The target is a STAS-like domain-containing protein from Methylovulum psychrotolerans.

Target sequence: MNDTNSEFFYAGGSDLASRVSARDLRGQVEQAVMQGKRAVIELSNVISMSESYADELFAVLVAHYGLEWFANNIQLRHQSPHAPHVLLSIATAIRRRLENQDSHEVKATIDGLIAAKKYANAHPVHPQ

Starting minibinder sequence: SREESERMTNIMIRRGYYWRKEHRLKMLLRRLRRSGASEEVIEAVEELLREAQRILRRLAREAQ

Predicted structure:
């Protein structure tokens, strides 16, 4: 994807806390990426970001589309003294949701291997 | 540069997640072995661990 196919987004202030605002912006970001654009999210003006805002905007994207999708389609611009703690809020929210998904992934993997073993035992070609 | 910093930000988020996932899977594996879980369950978790380790090696190369 080249730079001419990017769409820029600004959060609605320097102190971000509203899930409603985060959800609205997430919808716009989703729409841009569905159109084949890279979403560039400008965070340099942000002084603080609540856990609920970071979750609703960023962690929900990762939960719905995956971490690799996020890395490929979302660009975080952060040239300010506040960037480290804003980025920490984002990473923490993402991590919490992915760890929940990991629990489900582990269960599904185990269940899948157990089911495959039951099928092989019921339909032996070369019994082992 | 800003472009390099932004690229490294995405790499760092991914590496942090997979590094923690590797740790959690190792700890889970220790608990399963201690509790006498079946070999099928242990093997399933070992496969998830190997996948996380493959991804970490790939991400380490991307960071160079």
């Amino acid at each position: 994807m080249n730079d001419t196919n990017s769409e820029f987004f600004y959060a609605g202030g320097s102190d971000l806390a509203s899930r409603v605002s985060a959800r609205d912006l997430r919808g716009q970001v989703e729409q841009a990426v569905m159109q084949g654009k890279r979403a560039v999210i400008e965070l340099s003006n942000v002084i603080s970001m609540s856990e609920s805002y970071a979750d609703e905007l960023f962690a929900v994207l990762v939960a719905h589309y995956g971490l690799e999708w996020f890395a490929n389609n979302i660009q975080l611009r952060h040239q300010s003294p506040h960037a480290p703690h804003v980025l920490l809020s984002i990473a923490t929210a993402i991590r919490r949701r992915l760890e929940n998904q990991d629990s489900h992934e582990v269960k599904a993997t185990i269940d899948g291997l157990i089911a495959a073993k039951k099928y092989a035992n019921a339909h032996p070609v070369h019994p082992q | 540069s800003r472009e390099e910093s932004e690229r490294m930000t995405n790499i760092m988020i991914r590496r942090g997640y997979y590094w923690r996932k590797e740790h959690r899977l190792k700890m889970l594996l220790r608990r399963l072995r201690r509790s006498g879980a079946s070999e099928e369950v242990i093997e399933a978790v070992e496969e998830l661990l190997r996948e996380a380790q493959r991804i970490l090696r790939r991400l380490a190369r991307e960071a160079q």

All structures and binding outcomes here are computed predictions, not measurements.

## Candidate 1

Would mutating the binder's Glu6 to Asp be a gain or a loss against the parent sequence, the best design so far?

Prediction: A loss. Glu6, in the first helix, hydrogen-bonds to target Gln75 and forms a salt bridge with target Arg77. Asp keeps the charge but is one carbon shorter, so it may not reach these partners. The variant cannot be placed reliably on the target.

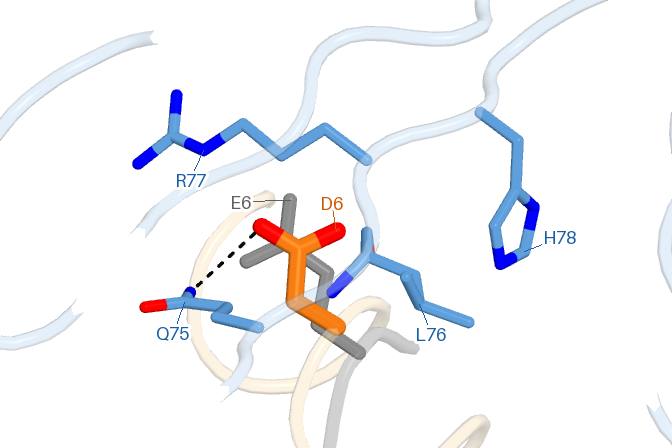
Glu6 to Asp near Gln75 and Arg77, with the old side chain gray, the new one orange and target residues blue. Each close-up shows one of several predicted models, with close polar atoms joined by dashes; some don't hold up in repeat predictions, and the text doesn't count them.

## Candidate 2

Does Arg20 to Lys sacrifice binding strength?

Prediction: Yes, strength is sacrificed. Arg20, in the first helix, rests against target Arg95 despite their like charges. Lys remains positive but lacks the flat guanidinium group, which may be what makes that pairing tolerable. Its binding position is uncertain.

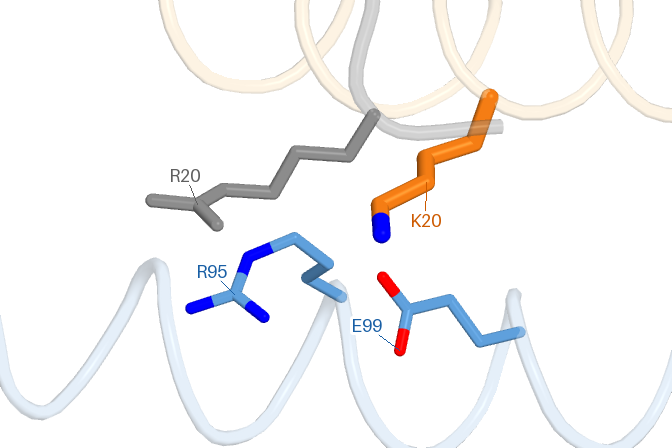
Arg20 to Lys beside target Arg95 and Glu99.

## Candidate 3

What is the expected binding outcome of Arg14 to Leu?

Prediction: Probably much diminished binding. From the first helix, Arg14 lies against target Leu67 and Ala71 and pairs with Glu68. Leu offers a nonpolar surface but no salt bridge, which likely explains why no dependable complex emerges.

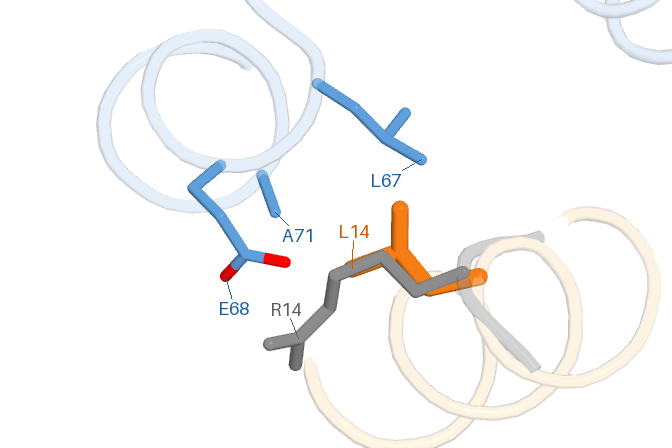
Arg14 to Leu, overlaid on the parent's pose, near target Leu67, Glu68 and Ala71.

## Candidate 4

Is Leu28 to Met harmful or helpful to the complex?

Prediction: Harmful. Leu28, in the first helix, only grazes target Val106, and the Met variant has no well-defined placement. So slight a contact does not explain the loss.

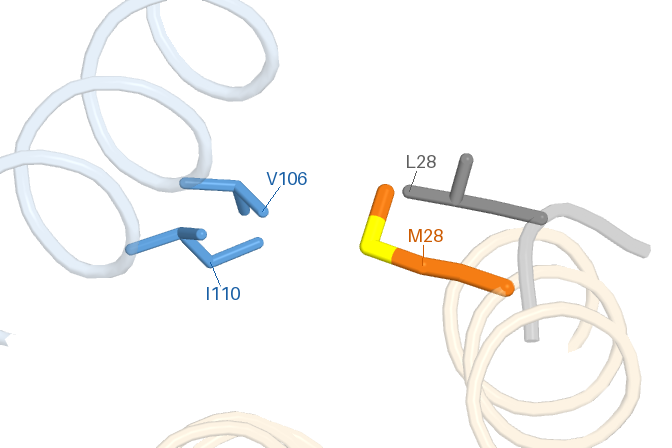
Leu28 to Met near target Val106 and Ile110.

## Candidate 5

Does the Tyr18 to His variant bind more tightly than the parent sequence?

Prediction: No; binding is far weaker. Tyr18, in the first helix, makes only glancing contact with target Leu67 and Glu68. With the smaller His ring, the model cannot settle on a complex, a larger effect than those contacts suggest.

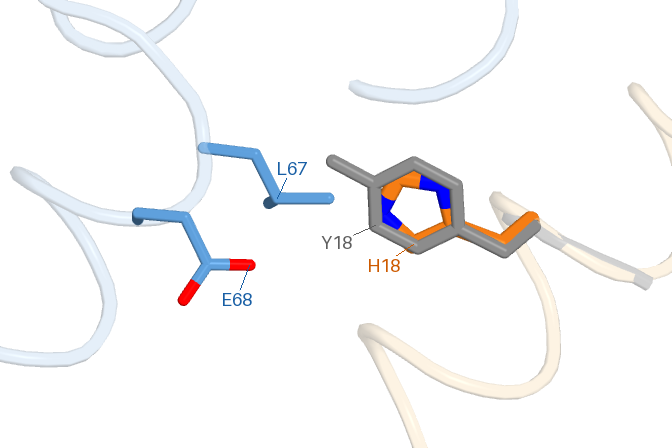
Tyr18 to His, overlaid on the parent's pose, near target Leu67 and Glu68.

## Candidate 6

Would Glu40 to Leu make the binder hold the target more tightly or more loosely?

Prediction: Neither; it binds about as well. Glu40, in the second helix, touches target Lys117. The variant docks differently, with Leu40 against target Leu76, His78 and Leu87. This largely nonpolar patch may suit Leu, but the new arrangement brings no advantage, and the mutation is not kept.

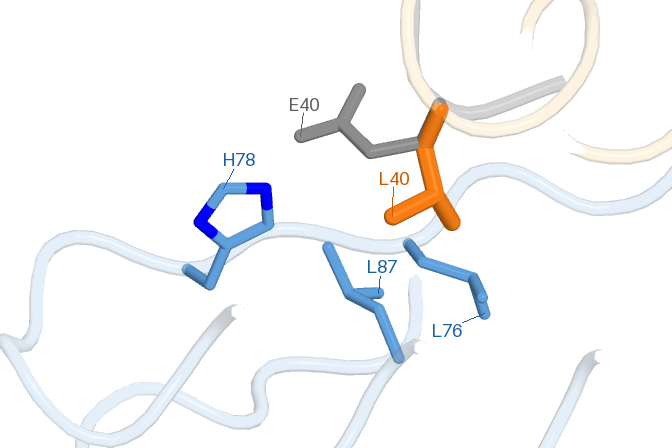
Glu40 to Leu near target Leu76, His78 and Leu87, with the parent overlaid on the new pose.

## Candidate 7

Would Arg24 to Leu be a gain or a loss for binding?

Prediction: A large loss. Arg24, in the first helix, forms salt bridges with both Glu99 and Asp102 of the target. Leu can make neither, and this acidic patch probably needs a positive partner. The variant's docking is unresolved.

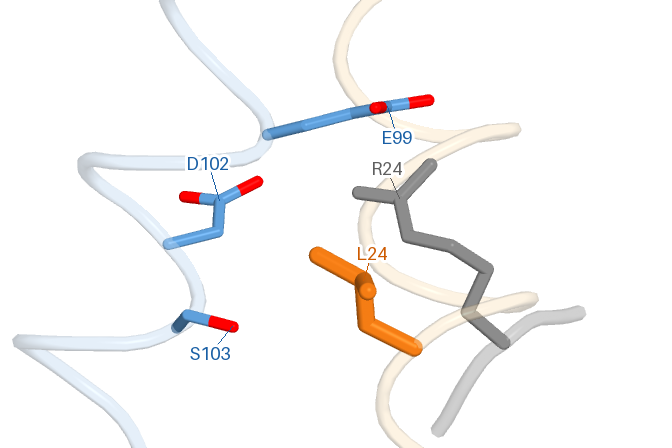
Arg24 to Leu near target Glu99, Asp102 and Ser103.

## Candidate 8

Does Tyr18 to Trp cost binding strength?

Prediction: Yes, a great deal. Trp enlarges the ring that skims target Leu67 and Glu68, and no trustworthy complex results. Since His also fares badly, aromatic character alone seems insufficient; the size or hydroxyl of Tyr may matter.

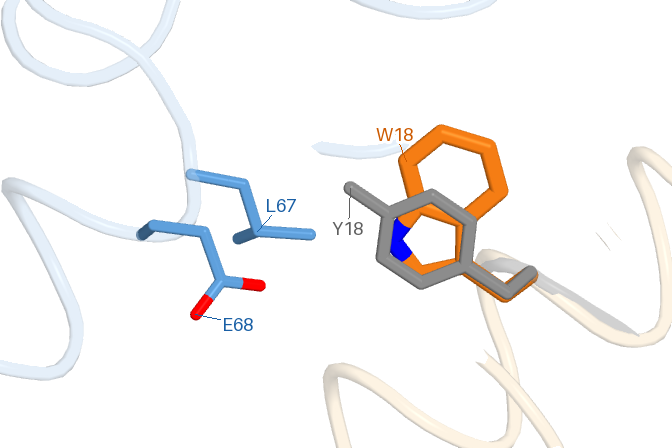
Tyr18 to Trp, overlaid on the parent's pose, near target Leu67 and Glu68.

## Candidate 9

What is the expected effect of Thr9 to Val?

Prediction: Probably diminished binding. Thr9, in the first helix, hydrogen-bonds to target His78 and leans on Leu87. Val has nearly the same shape but no hydroxyl, which points to the hydrogen bond as the missing ingredient. The variant's placement is doubtful.

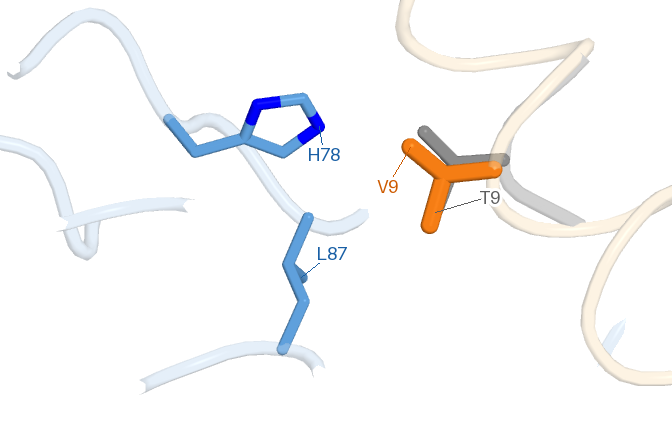
Thr9 to Val near target His78 and Leu87.

## Candidate 10

Is Arg2 to Gln harmful or helpful to the complex?

Prediction: Helpful. Arg2, at the start of the first helix, touches target Arg77 and Gln79, bringing two positive charges together. Neutral Gln keeps both contacts and adds a hydrogen bond to Gln79. Less repulsion and the new bond probably both contribute. Gln2 enters the parent sequence.

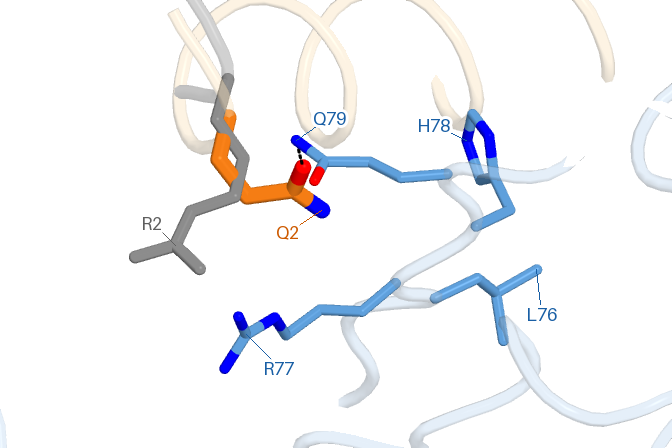
Arg2 to Gln near target Arg77 and Gln79.

## Candidate 11

With Gln2 in place, does Arg20 to Lys tighten binding?

Prediction: No; binding is weaker. Arg20 still lies against target Arg95, and Lys again leaves the docking uncertain. The repeat suggests that the shape of Arg matters here as well as its charge.

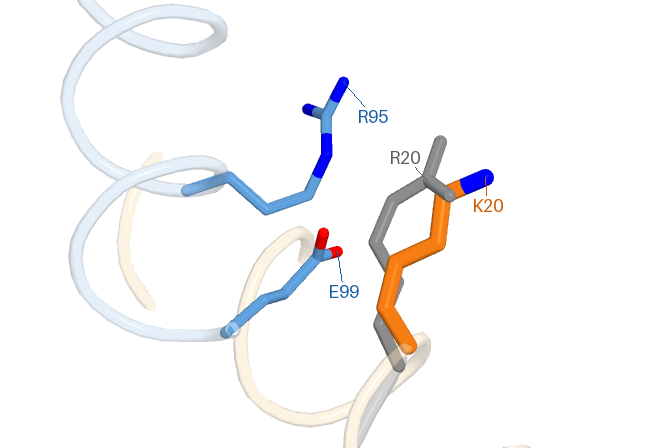
Arg20 to Lys beside target Arg95 and Glu99.

## Candidate 12

Would the Asn10 to Ile variant bind more tightly or more loosely than the parent sequence?

Prediction: Far more loosely. Asn10, in the first helix, touches target Ala71 and hydrogen-bonds to the backbone of Ala71 and Ile74. Ile cannot form those bonds, and its stiff, branched side chain may fit too poorly to compensate. No convincing complex is found.

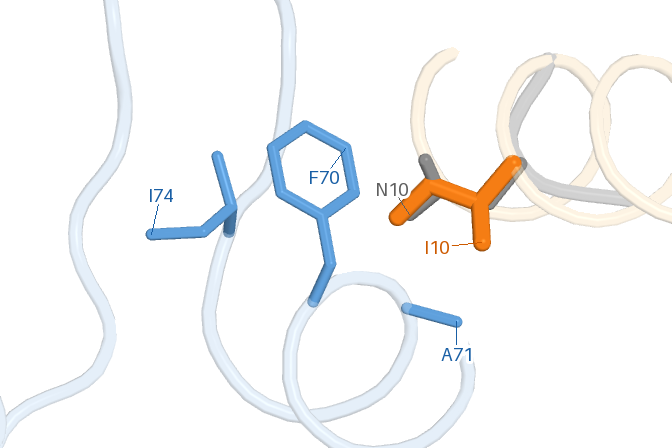
Asn10 to Ile, overlaid on the parent's pose, near target Phe70, Ala71 and Ile74.

## Candidate 13

Would Glu6 to Leu be a gain or a loss?

Prediction: A loss. In the current parent, Glu6 lies along target Arg77 and forms a salt bridge with it. Leu removes the charge, and the binder's position becomes unclear. Taken with Asp, this suggests the site needs both negative charge and reach.

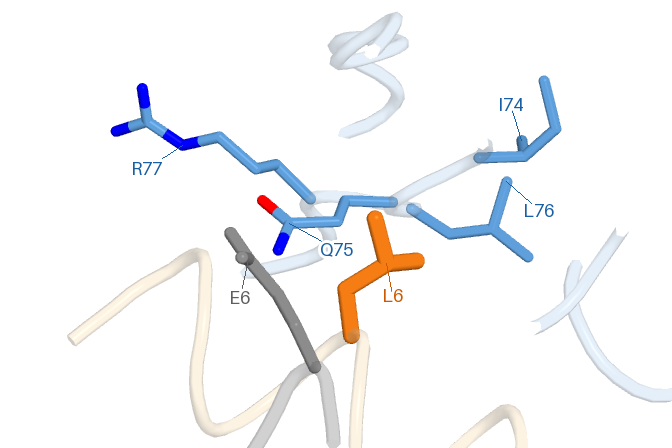
Glu6 to Leu, overlaid on the parent's pose, near target Gln75 and Arg77.

## Candidate 14

Does Ser5 to Ala sacrifice binding strength?

Prediction: Yes, severely. Ser5, in the first helix, just brushes target His78, yet without its hydroxyl the binder has no reliable placement. The contacts leave this unexplained.

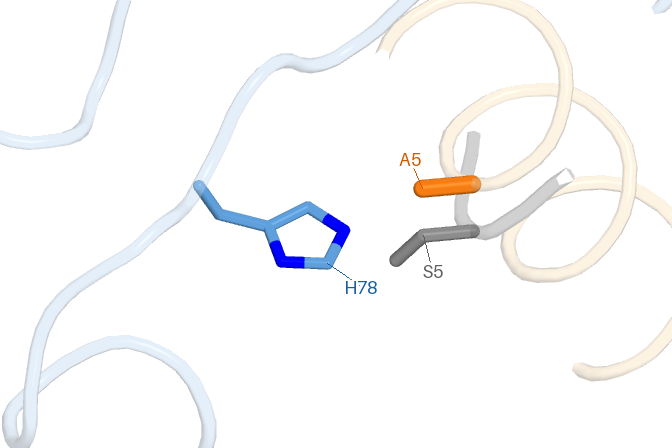
Ser5 to Ala, overlaid on the parent's pose, near target His78.

## Candidate 15

What binding outcome is expected from Tyr17 to Arg?

Prediction: Probably much diminished binding. Tyr17, in the first helix, sits against target Leu67, Leu98 and Asp102 and hydrogen-bonds to Asp102. Arg could pair with the acid, but likely replaces the ring poorly against the leucines. The modelled complex is unreliable.

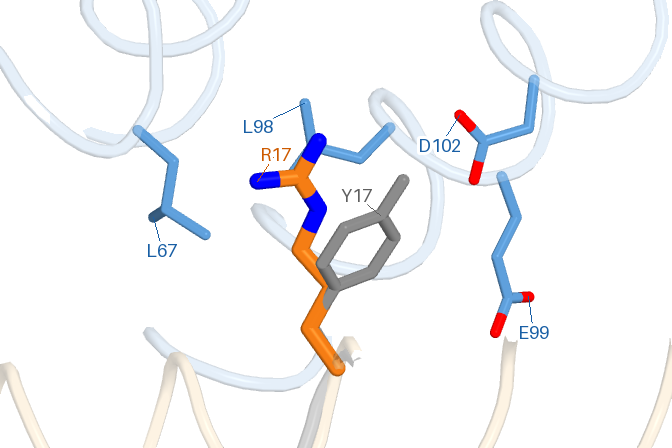
Tyr17 to Arg, overlaid on the parent's pose, near target Leu67, Leu98 and Asp102.

## Candidate 16

Does Val45 to Arg help or harm the complex?

Prediction: It harms it. Val45, in the second helix, lightly touches target Ile110. A long, charged side chain may be ill suited to that nonpolar neighbour, though the variant's docking is too uncertain to confirm this.

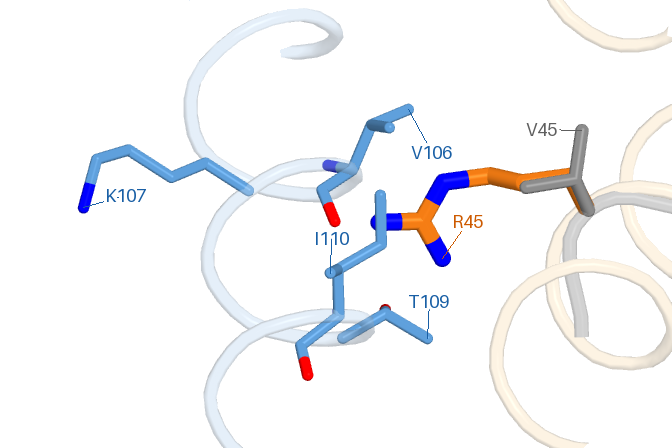
Val45 to Arg, overlaid on the parent's pose, near target Val106, Lys107 and Ile110.

## Candidate 17

Does the Ser38 to Asp variant bind more tightly than the parent sequence?

Prediction: Yes, it binds more tightly. Ser38, in the loop between the helices, hardly reaches target Lys117. Asp makes fuller contact, and its negative charge plausibly complements the lysine. Asp38 is carried forward with Gln2.

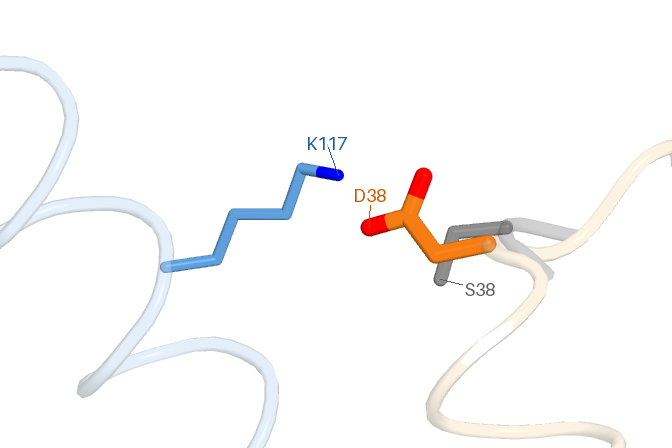
Ser38 to Asp beside target Lys117.

## Candidate 18

Would Asn10 to Met make binding tighter or looser?

Prediction: Much tighter. Met gives up the hydrogen bonds to the backbone of target Ala71 and Ile74 and instead nestles against Phe70, Ala71 and Leu76. Elsewhere, binder Gln2 loses contact with target Arg77, and binder Glu6 loses packing against target Gln75. Ile is also nonpolar yet fares badly, so the longer, flexible chain of Met is probably what reaches this patch. Met10 is kept.

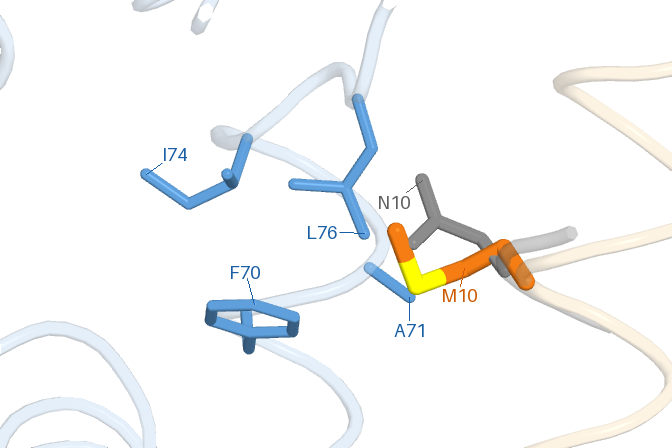
Asn10 to Met among target Phe70, Ala71, Ile74 and Leu76.

## The resulting design

The best design combines Arg2 to Gln, Ser38 to Asp and Asn10 to Met. It is predicted to bind far better than the starting sequence, with a confidently modelled interface.

Final sequence: SQEESERMTMIMIRRGYYWRKEHRLKMLLRRLRRSGADEEVIEAVEELLREAQRILRRLAREAQ

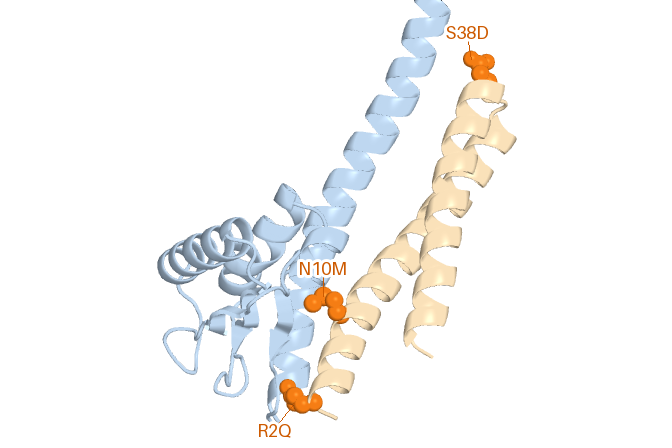
The final complex, with the target pale blue, the binder pale orange and the mutated side chains as orange spheres.

## What this target wants

The predictions favor an interface carried mainly by the binder's first helix. Along the target's strand and adjoining loop, they favor neutral Gln2 by Gln79, a long acid at position 6 for Arg77, and a hydroxyl at position 9 for His78. Position 10 does best with flexible, nonpolar Met against target Phe70, Ala71 and Leu76.

Along the target's helices, binder Arg14 pairs with Glu68, and binder Tyr17 covers Leu67 and Leu98. In the final model, binder Tyr18 hydrogen-bonds to target Glu68, while binder Arg20, Lys21 and Arg24 meet the acidic patch of Glu99 and Asp102. Binder Asp38 and Glu40 form salt bridges with target Lys117.

The predictions argue against replacing the salt-bridging residues at 6, 14 and 24 with Leu, placing Ile at 10, or putting Arg at 2, 17 or 45. They also discourage seemingly mild swaps at Glu6, Thr9 and Arg20, and favor leaving Ser5, Tyr18 and Leu28 alone despite their light initial contacts.